Notes on a minibinder against the reductase component of p-hydroxyphenylacetate 3-hydroxylase

The target is the reductase component of p-hydroxyphenylacetate 3-hydroxylase from Burkholderiales; the sequence shown may be one domain of it. The binder is a minibinder of 71 residues.

Target sequence: MDLPTPAALRAALGRFATGVTIVTTQAPDGAPVGLTVNSFNSLSLQPPLVLWSLALTSRARGIFQTAAFRAIHVLAAGQQALAQRFASREGDRWAGVDWTPSAHGAPLLNGCAAVLECRQRRCYVEGDHVLFVEEVLRCQHHAAAAPLLYHAGRFEIMASRSA

Starting design, the first current lead: NNDYNKIPLRVYLDIEDGGKTYEMIADVLLDLKKGKFKILKIKSKDMSKKVYKEAMELLKEVLYSILEQNQ

Co-folded model of the target and the binder:
């Protein structure tokens, strides 16, 4: 019995529409760190847990494994540029970005549909990724903010009107 | 390519008229630096001229709102 090829698995996974998140933390030297993630999902309500994963090849891996605190931002429609910025390159992603630090130092990005301030509960190396389990310490949401969607390798948004 | 300002986007538009919902799907390229967009493709079905006009107005309003937010 043969396992699916990476190409076949990726094609199948692409049928699963997701939201888009940016996960942020503070590096040991005080610098802001962030990256775009579509592997975010819920896990538990009591205790309040969520999860996300990060490729072992990411330059941010060691920082996130070591950091106790982070913030997870569920992006809103209109934040496509921000999503692309934190997904694309490792240069100065933070130049011109509007943010404030959380009580624990994690950058909080403005304008998001939801923000989850988290403490790392545990991480697991599995295959080619690190899975992070996060305890949610504080959350905010904006019910009127339409989410930014990702599906079939593309950003998507929804809008409606009564004529 | 480090151009965070050139964004492919698919917009799903629902227009309600007379108790019915009509759909339009627009594929668009946003140019956030120039504050412009280009409509690459429109798909719609069973829309009257009135409903189509409303859908296009909503599409433009949404796209200009996104462009304004990113200035």
């Amino acid at each position: 019995m043969d396992l699916p090829t990476p190409a076949a698995l990726r094609a199948a996974l692409g049928r699963f529409a997701t939201g888009v998140t940016i996960v942020t933390t503070q590096a040991p030297d005080g610098a802001p760190v962030g990256l775009t993630v579509n592997s975010f999902n819920s896990l538990s309500l009591q205790p309040p847990l969520v999860l996300w994963s990060l490729a072992l090849t990411s330059r941010a891996r060691g920082i996130f494994q070591t950091a106790a605190f982070r913030a997870i931002h569920v992006l809103a429609a209109g934040q496509q540029a921000l999503a692309q910025r934190f997904a694309s390159r490792e240069g100065d992603r933070w130049a011109g970005v509007d943010w404030t630090p959380s009580a624990h130092g994690a950058p909080l990005l403005n304008g998001c549909a939801a923000v989850l301030e988290c403490r790392q509960r545990r991480c697991y190396v599995e295959g080619d990724h690190v899975l992070f389990v996060e305890e949610v310490l504080r959350c905010q949401h904006h019910a009127a903010a339409a989410p930014l969607l990702y599906h079939a390798g593309r950003f998507e948004i929804m809008a409606s009107r009564s004529a | 390519n480090n151009d965070y300002n050139k964004i492919p986007l698919r917009v799903y538009l629902d227009i309600e008229d007379g108790g019915k919902t009509y759909e339009m799907i627009a594929d668009v390229l946003l140019d956030l630096k120039k504050g412009k967009f280009k409509i690459l493709k429109i798909k719609s079905k069973d829309m009257s001229k009135k409903v189509y006009k409303e859908a296009m107005e909503l599409l433009k309003e949404v796209l200009y709102s996104i462009l304004e937010q990113n200035q």

Every structure and every outcome below was computed, not measured, so whether any of these proteins really binds is unknown.

The first mutant carried a single swap, Y4P, in a loop near the start of the binder. It was predicted to be neutral, and the starting design stayed the current lead. Y4 had lain against the target's helix residues Q84 and R85. P4 kept only a marginal contact with Q84, and the binder's E54, on its helix, no longer rested against the target's A163. Since losing the aromatic ring cost so little in the prediction, Y4 was probably contributing little here.

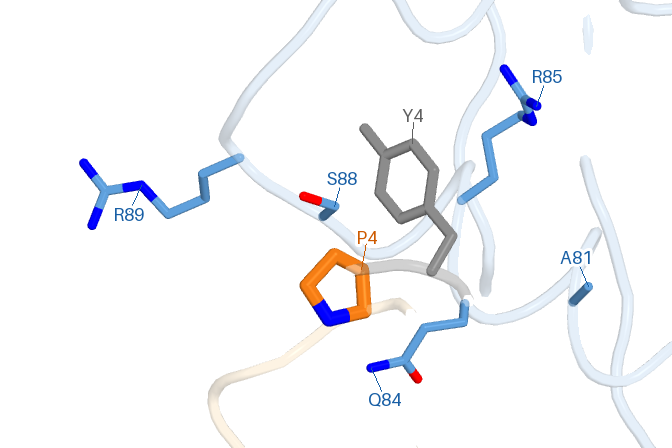
Close-up of Y4P, with the old side chain in gray, the new one in orange and the target's A81, Q84, R85, S88 and R89 in blue. Each close-up shows one of several predicted models, with close polar atoms joined by dashes; the discussion ignores those that don't recur across predictions.

The next mutant had the swap N2K, in the same loop. The predicted effect was neutral, and the lead did not change. Neither N2 nor K2 held a lasting contact with the target. The swap added a positive charge, but with no partner in reach, that charge probably had little to act on.

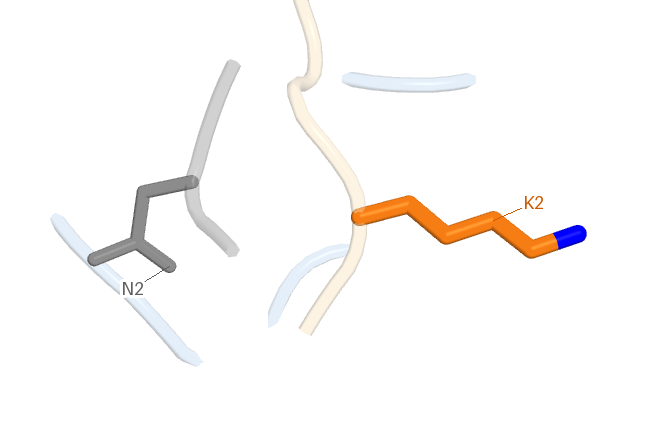
Close-up of N2K, with the old binder laid onto the new pose and no target residue near enough to be drawn.

Four swaps came together in the next mutant: D3N in the loop, L13V on the binder's first strand, and E61Y and N70R on its helix. It came out behind in the prediction, so none was kept. In the current lead, E61 formed a salt bridge with the target's R161, and the side chain of N70 hydrogen-bonded to the main chain of the target's G78. D3 and L13 had only slight contacts, with Q84 and A159. The mutant's modelled placement was too uncertain to read new contacts from. Tyrosine cannot supply the negative charge that E61 offered R161, which may have hurt, but the four swaps cannot be separated.

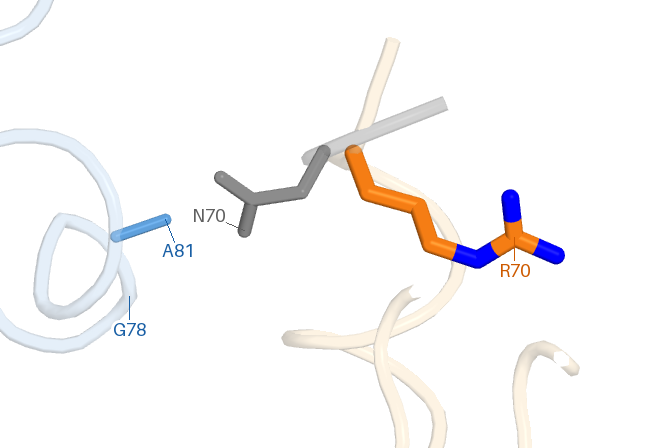
Close-up of N70R, with the target's G78 and A81.

Position 4 came up again with Y4Q. The modelled interaction was about as strong as before, and the current lead stood. Y4 had rested against the target's Q84 and R85; Q4 instead made a hydrogen bond to Q84 through its own main chain, while the binder's N70 gained a contact with the target's A81. As with proline, the ring was lost at no clear predicted cost. The new contacts may have made up for the old ones, which would fit a position that tolerates change.

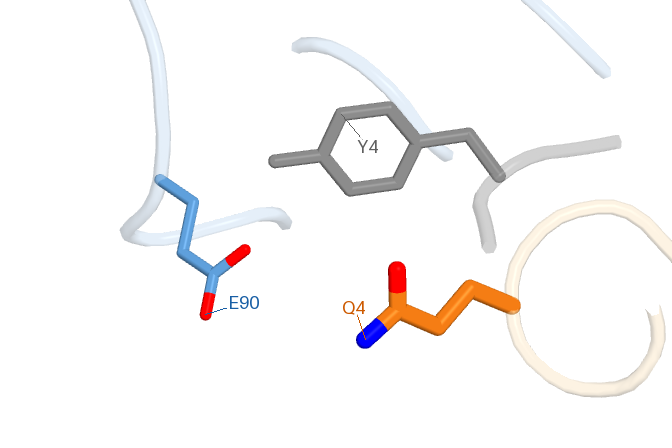
Close-up of Y4Q, with the old binder laid onto the new pose and the target's E90 drawn.

The following mutant changed four positions on the first strand: P8D, L9T, I15D and D17M. It fell far behind in the prediction and was dropped. L9 had been the best connected of the four, lying against the target's Q80, F155, E156 and I157. D17 touched A163, while P8 and I15 were only at the fringe of the contact. No reliable pose emerged for the mutant. Three of the swaps put polar or charged side chains in place of nonpolar ones, which probably suits a surface containing F155 and I157 poorly, though no single swap can be blamed.

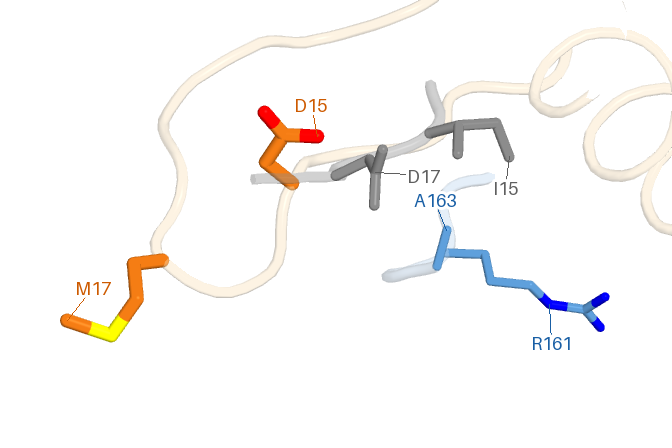
Close-up of D17M and I15D, with the variant laid onto the earlier design's pose and the target's R161 and A163 drawn.

E57D, a swap on the binder's helix, was predicted to be neutral, and the lead stayed as it was. E57 had a slight contact with the target's R161, and so did D57. Aspartate is one carbon shorter than glutamate but carries the same negative charge, so the small change is unsurprising at a residue on the margin of the interface.

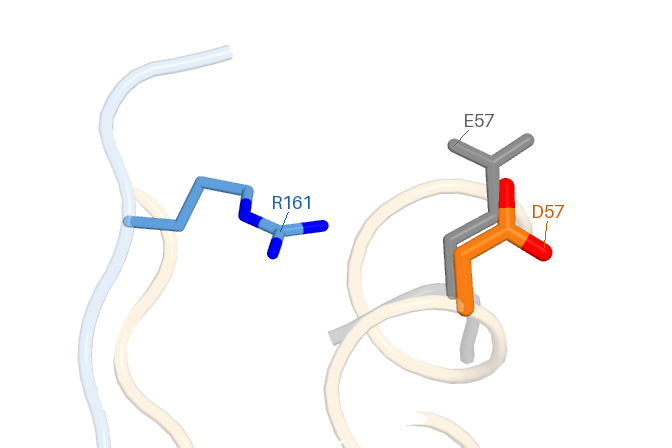
Close-up of E57D, with the target's R161.

Further along the same helix, the swap Q69I also left the modelled interaction essentially unchanged, and it was not carried forward. Q69 had brushed the target's loop residues A77 and G78; I69 kept only the slight contact with G78. Replacing a polar side chain with a greasy one probably matters little where there is so little contact to improve or lose.

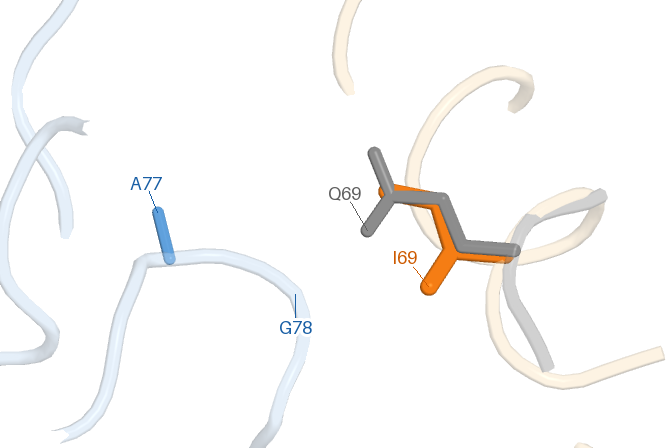
Close-up of Q69I, with the target's A77 and G78.

L13Y placed an aromatic residue in the middle of the first strand. The predicted effect was negative, and the current lead held. L13 had only a slight contact with the target's A159, so lost contact alone does not obviously explain the drop. The mutant's pose was too uncertain to show where Y13 went. One possible reason is size: tyrosine is bulkier than leucine and may not have fitted the same space.

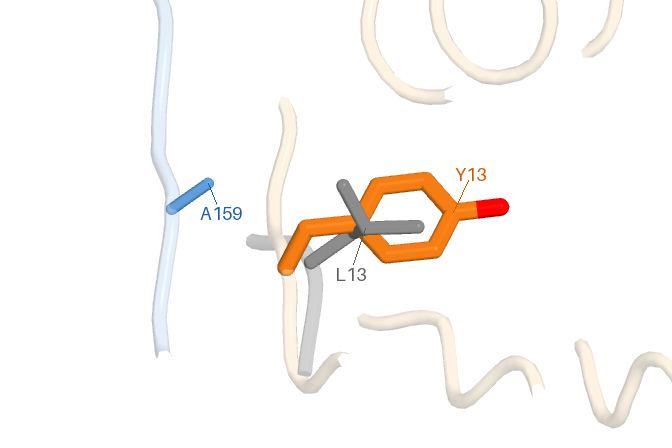
Close-up of L13Y, with the target's A159.

R10Y, also on the first strand, came out behind in the prediction and was set aside. R10 sat near the target's R154, a like charge, and lay against both R154 and E156. Y10 kept those neighbors, gained a hydrogen bond to R154, and preserved the main-chain hydrogen bonds with F155 and I157. On contacts alone, the swap looks harmless or even helpful. What it removed was a positive charge beside the negative E156, and that may be what the prediction penalized.

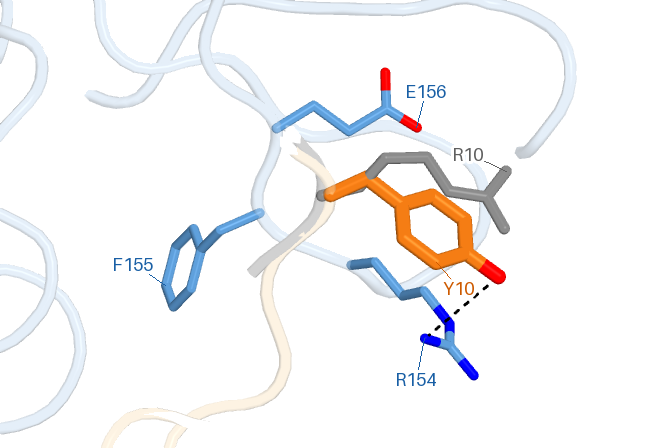
Close-up of R10Y, with the target's R154, F155 and E156.

With E61D, the helix kept its acid but in a shorter form. The mutant was predicted to be neutral, and the lead did not move. Both E61 and D61 formed a salt bridge with the target's R161. The simplest inference is that the negative charge mattered more here than the exact length of the side chain.

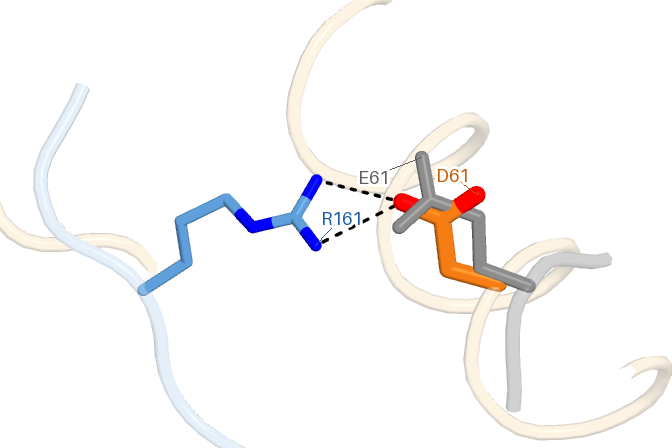
Close-up of E61D, with the target's R161.

E23L was a swap on the binder's second strand, and its predicted effect was positive. The mutant became the current lead, so L23 was carried forward. Neither E23 nor L23 had a lasting contact with the target, so the contacts do not explain the gain. It may have come from within the binder, for example if leucine suited the fold better than a charged residue, but that is only a guess.

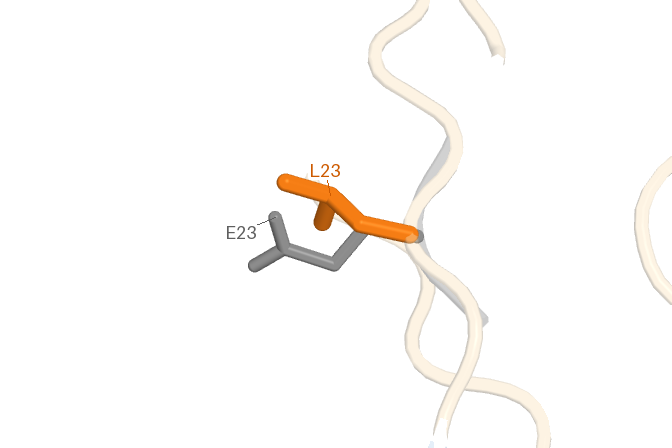
Close-up of E23L, with no target residue near enough to be drawn.

Added to that lead, D14L changed a residue on the first strand. The modelled interaction got stronger, and the current lead now carried both L23 and L14. D14 had lain against the target's S160 and exchanged main-chain hydrogen bonds with A159 and R161. L14 did the same, so the listed contacts do not account for the gain. One possible reason is that an uncharged side chain gives up less favorable contact with water when it is buried against a partner.

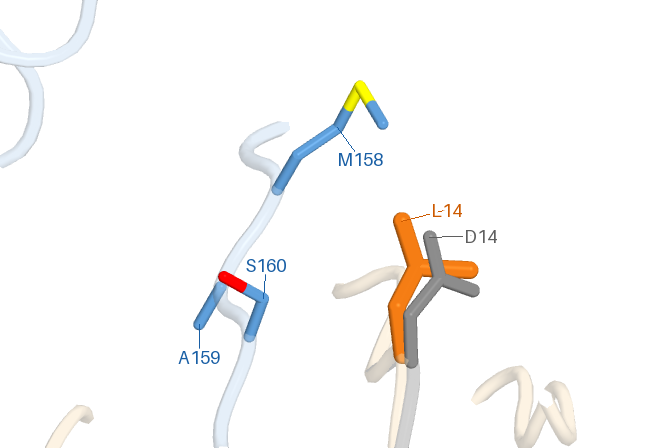
Close-up of D14L, with the target's M158, A159 and S160.

The next mutant combined Y4R in the loop with E54R, E61R and N70S on the helix. It came out behind in the prediction, and the lead stayed put. R4 was well occupied: it left Q84 to lie against the target's S88, with a hydrogen bond to that residue and another from its side chain to the main chain of E90. On the helix, E54 and E61 had both formed salt bridges with the target's R161, whereas R54 and R61 placed like charges near it. S70 lost the hydrogen bond to G78 that N70 had made and only grazed A81. Repulsion around R161 is a likely contributor, but the swaps were not tested apart.

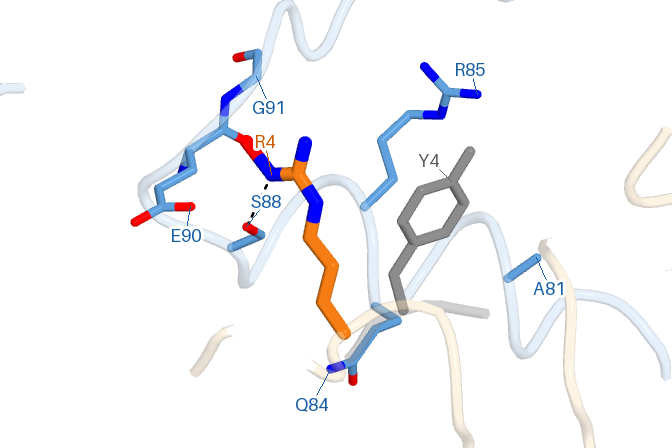
Close-up of Y4R, with the target's A81, Q84, R85, S88, E90 and G91.

Another group of four followed: N1Y in the loop, I7M on the first strand, and L58Y and N70Q on the helix. This mutant was predicted to be strongly deleterious and was not kept. Y1, like N1, had no lasting target contact. I7 had rested against the target's Q80 and F155; M7 shifted to Q80, A81 and Q84. Y58 kept L58's neighbors A159, S160 and R161 and added a hydrogen bond to the main chain of S160, while Q70 kept N70's bond to G78. The clearest loss was at the unchanged E54, which gave up its salt bridge with R161 and its contact with A163. Losing that pairing of opposite charges may have contributed, but it does not show which swap was responsible.

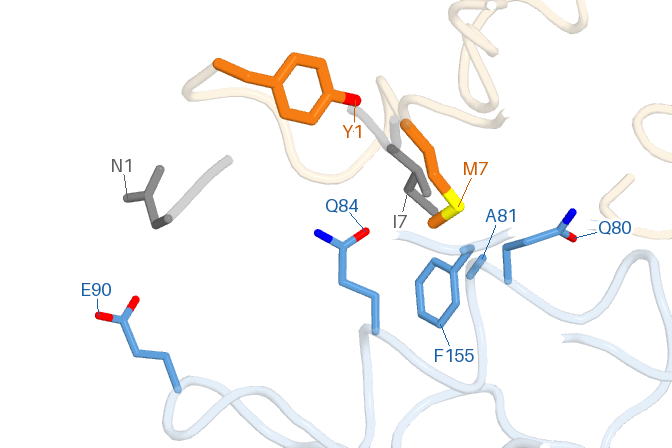
Close-up of I7M and N1Y, with the target's Q80, A81, Q84, E90 and F155.

Then came I7V and Y12W on the first strand, L29F on the second strand and M47L in a loop. Together they came out ahead in the prediction, and all four joined L23 and L14 in the current lead. V7 kept its contact with the target's Q80 but lost F155. W12 kept everything listed for Y12: a hydrogen bond to E156, contact with E156 and M158, and main-chain hydrogen bonds with I157 and A159. Positions 29 and 47 had no lasting target contact before or after. Elsewhere, Y4 and K6 gained main-chain hydrogen bonds to Q84, Y4 again lay against R85, and I66 lost its contact with Q80. Tryptophan's larger aromatic surface may have helped beside M158, but the gain belongs to the group.

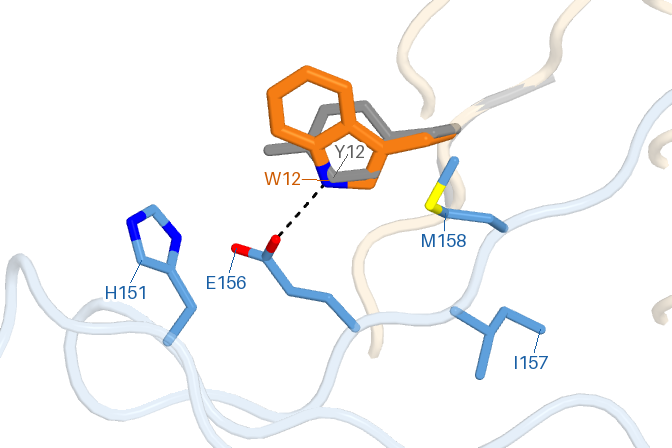
Close-up of Y12W, with the target's H151, E156, I157 and M158.

R10E reversed the charge at position 10. The modelled interaction became far weaker, and the lead kept R10. E10 formed a salt bridge with the target's R154, where R10 had faced a like charge, and the main-chain hydrogen bonds with F155 and I157 survived. But E10 also sat close to E156, another negative residue, and W12 lost its hydrogen bond to E156. L14 gained a contact with M158. Repulsion from E156 is a plausible reason for the drop, and it agrees with R10Y, which also removed the positive charge.

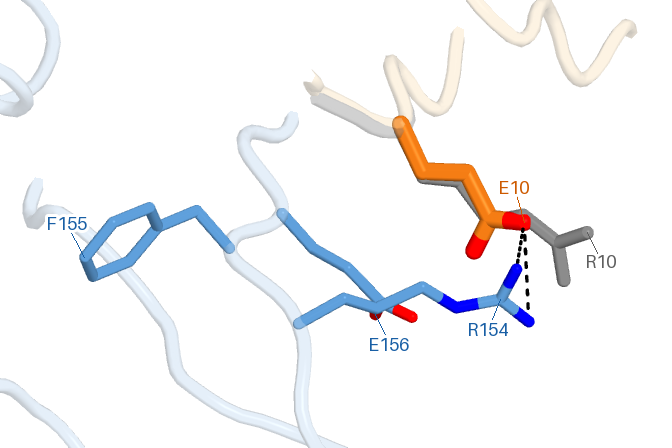
Close-up of R10E, with the target's R154, F155 and E156.

D17Y, near the end of the first strand, was predicted to be neutral, and the lead was unchanged. D17 and Y17 both lay against the target's A163, and the neighboring E16 gained a contact with S162. A163 is small and uncharged, so it may offer little for either an acid or an aromatic ring to exploit.

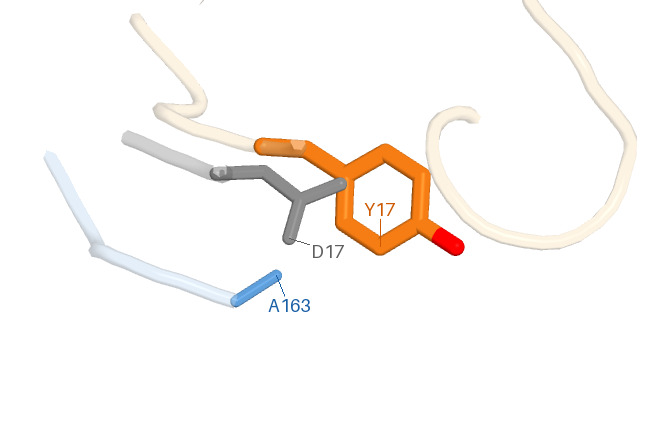
Close-up of D17Y, with the target's A163.

L9F, V11T and I15L on the first strand were combined with E61R on the helix. The mutant came out far behind in the prediction, and nothing was carried forward. F9 kept contact with the target's Q80, F155 and I157 but lost E156. T11 still met I157, and L15 gained a contact with R161. V7 reached A81, while Y4 lost its main-chain hydrogen bond to Q84 and L58 its contact with R161. R61 replaced a salt bridge with a like charge near R161, a likely source of repulsion, though its share of the drop cannot be isolated.

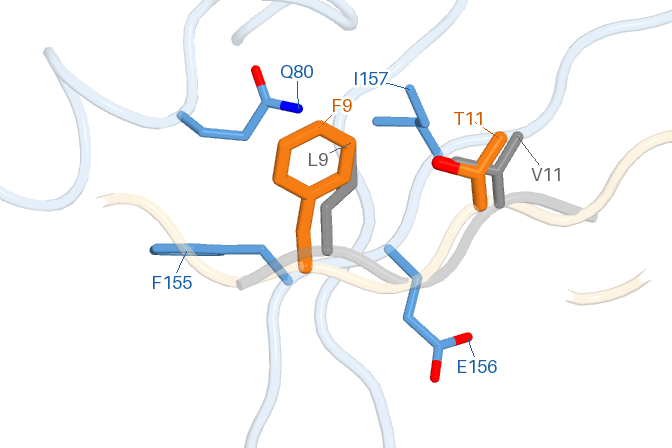
Close-up of L9F and V11T, with the target's Q80, F155, E156 and I157.

The overall best was therefore the lead carrying I7V, Y12W, D14L, E23L, L29F and M47L, predicted to be far better than the starting design.

Best design: NNDYNKVPLRVWLLIEDGGKTYLMIADVFLDLKKGKFKILKIKSKDLSKKVYKEAMELLKEVLYSILEQNQ

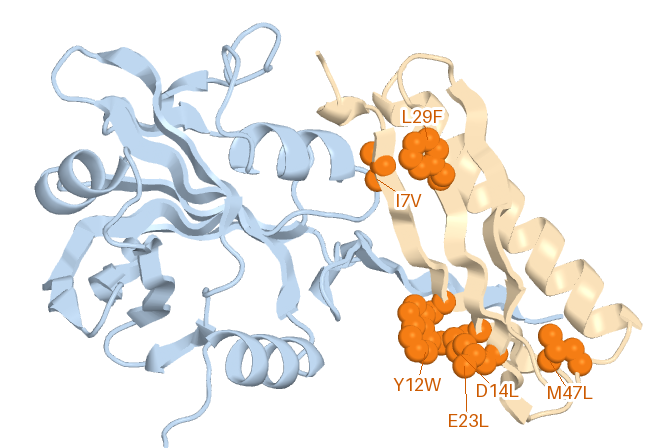
The whole complex, with the target in pale blue, the binder in pale orange and the side chains that differ from the start as orange spheres.

What does this target want from a binder? The predictions favor a strand laid along the target's own strand from R154 to S162 and on to A163. In the best design, R10, W12, L14 and E16 all share main-chain hydrogen bonds with it. That pairing is not enough by itself, because both swaps at position 10 kept it and still lost ground.

Side chains on that strand have distinct jobs. Position 10 favors a positive charge beside E156: tyrosine was worse and glutamate much worse. Position 12 suits a large aromatic near E156 and M158, though tryptophan's advantage over tyrosine was never isolated. Position 14 favors leucine over aspartate. At position 13, leucine was preferred to tyrosine. Positions 7, 9 and 11 carry nonpolar side chains facing Q80, F155 and I157. Valine at 7 arrived in a successful group, while the changes at 9 and 11 appeared only in losing groups, so keeping L9 and V11 is prudent rather than proven.

On the helix, E54 and E61 answer R161 with negative charge. Aspartate served equally well at 61, while arginine at either position appeared only in groups that lost. L58 covers A159, S160 and R161, and its one replacement, tyrosine, was also in a losing group. N70 reaches the main chain of G78, but glutamine kept that bond in a mutant that did badly, so the bond is no guarantee. D27, which pairs with R154, and L32, which meets A81, were never varied.

Positions 2, 4, 17, 57 and 69 tolerated single swaps, so they offer freedom but little expected gain. The main things to avoid are negative charge beside E156, positive charge beside R161, and polar replacements on the nonpolar face of the strand, the last two judged only from grouped swaps. Finally, E23L shows that a predicted gain can come from a residue that does not touch the target at all.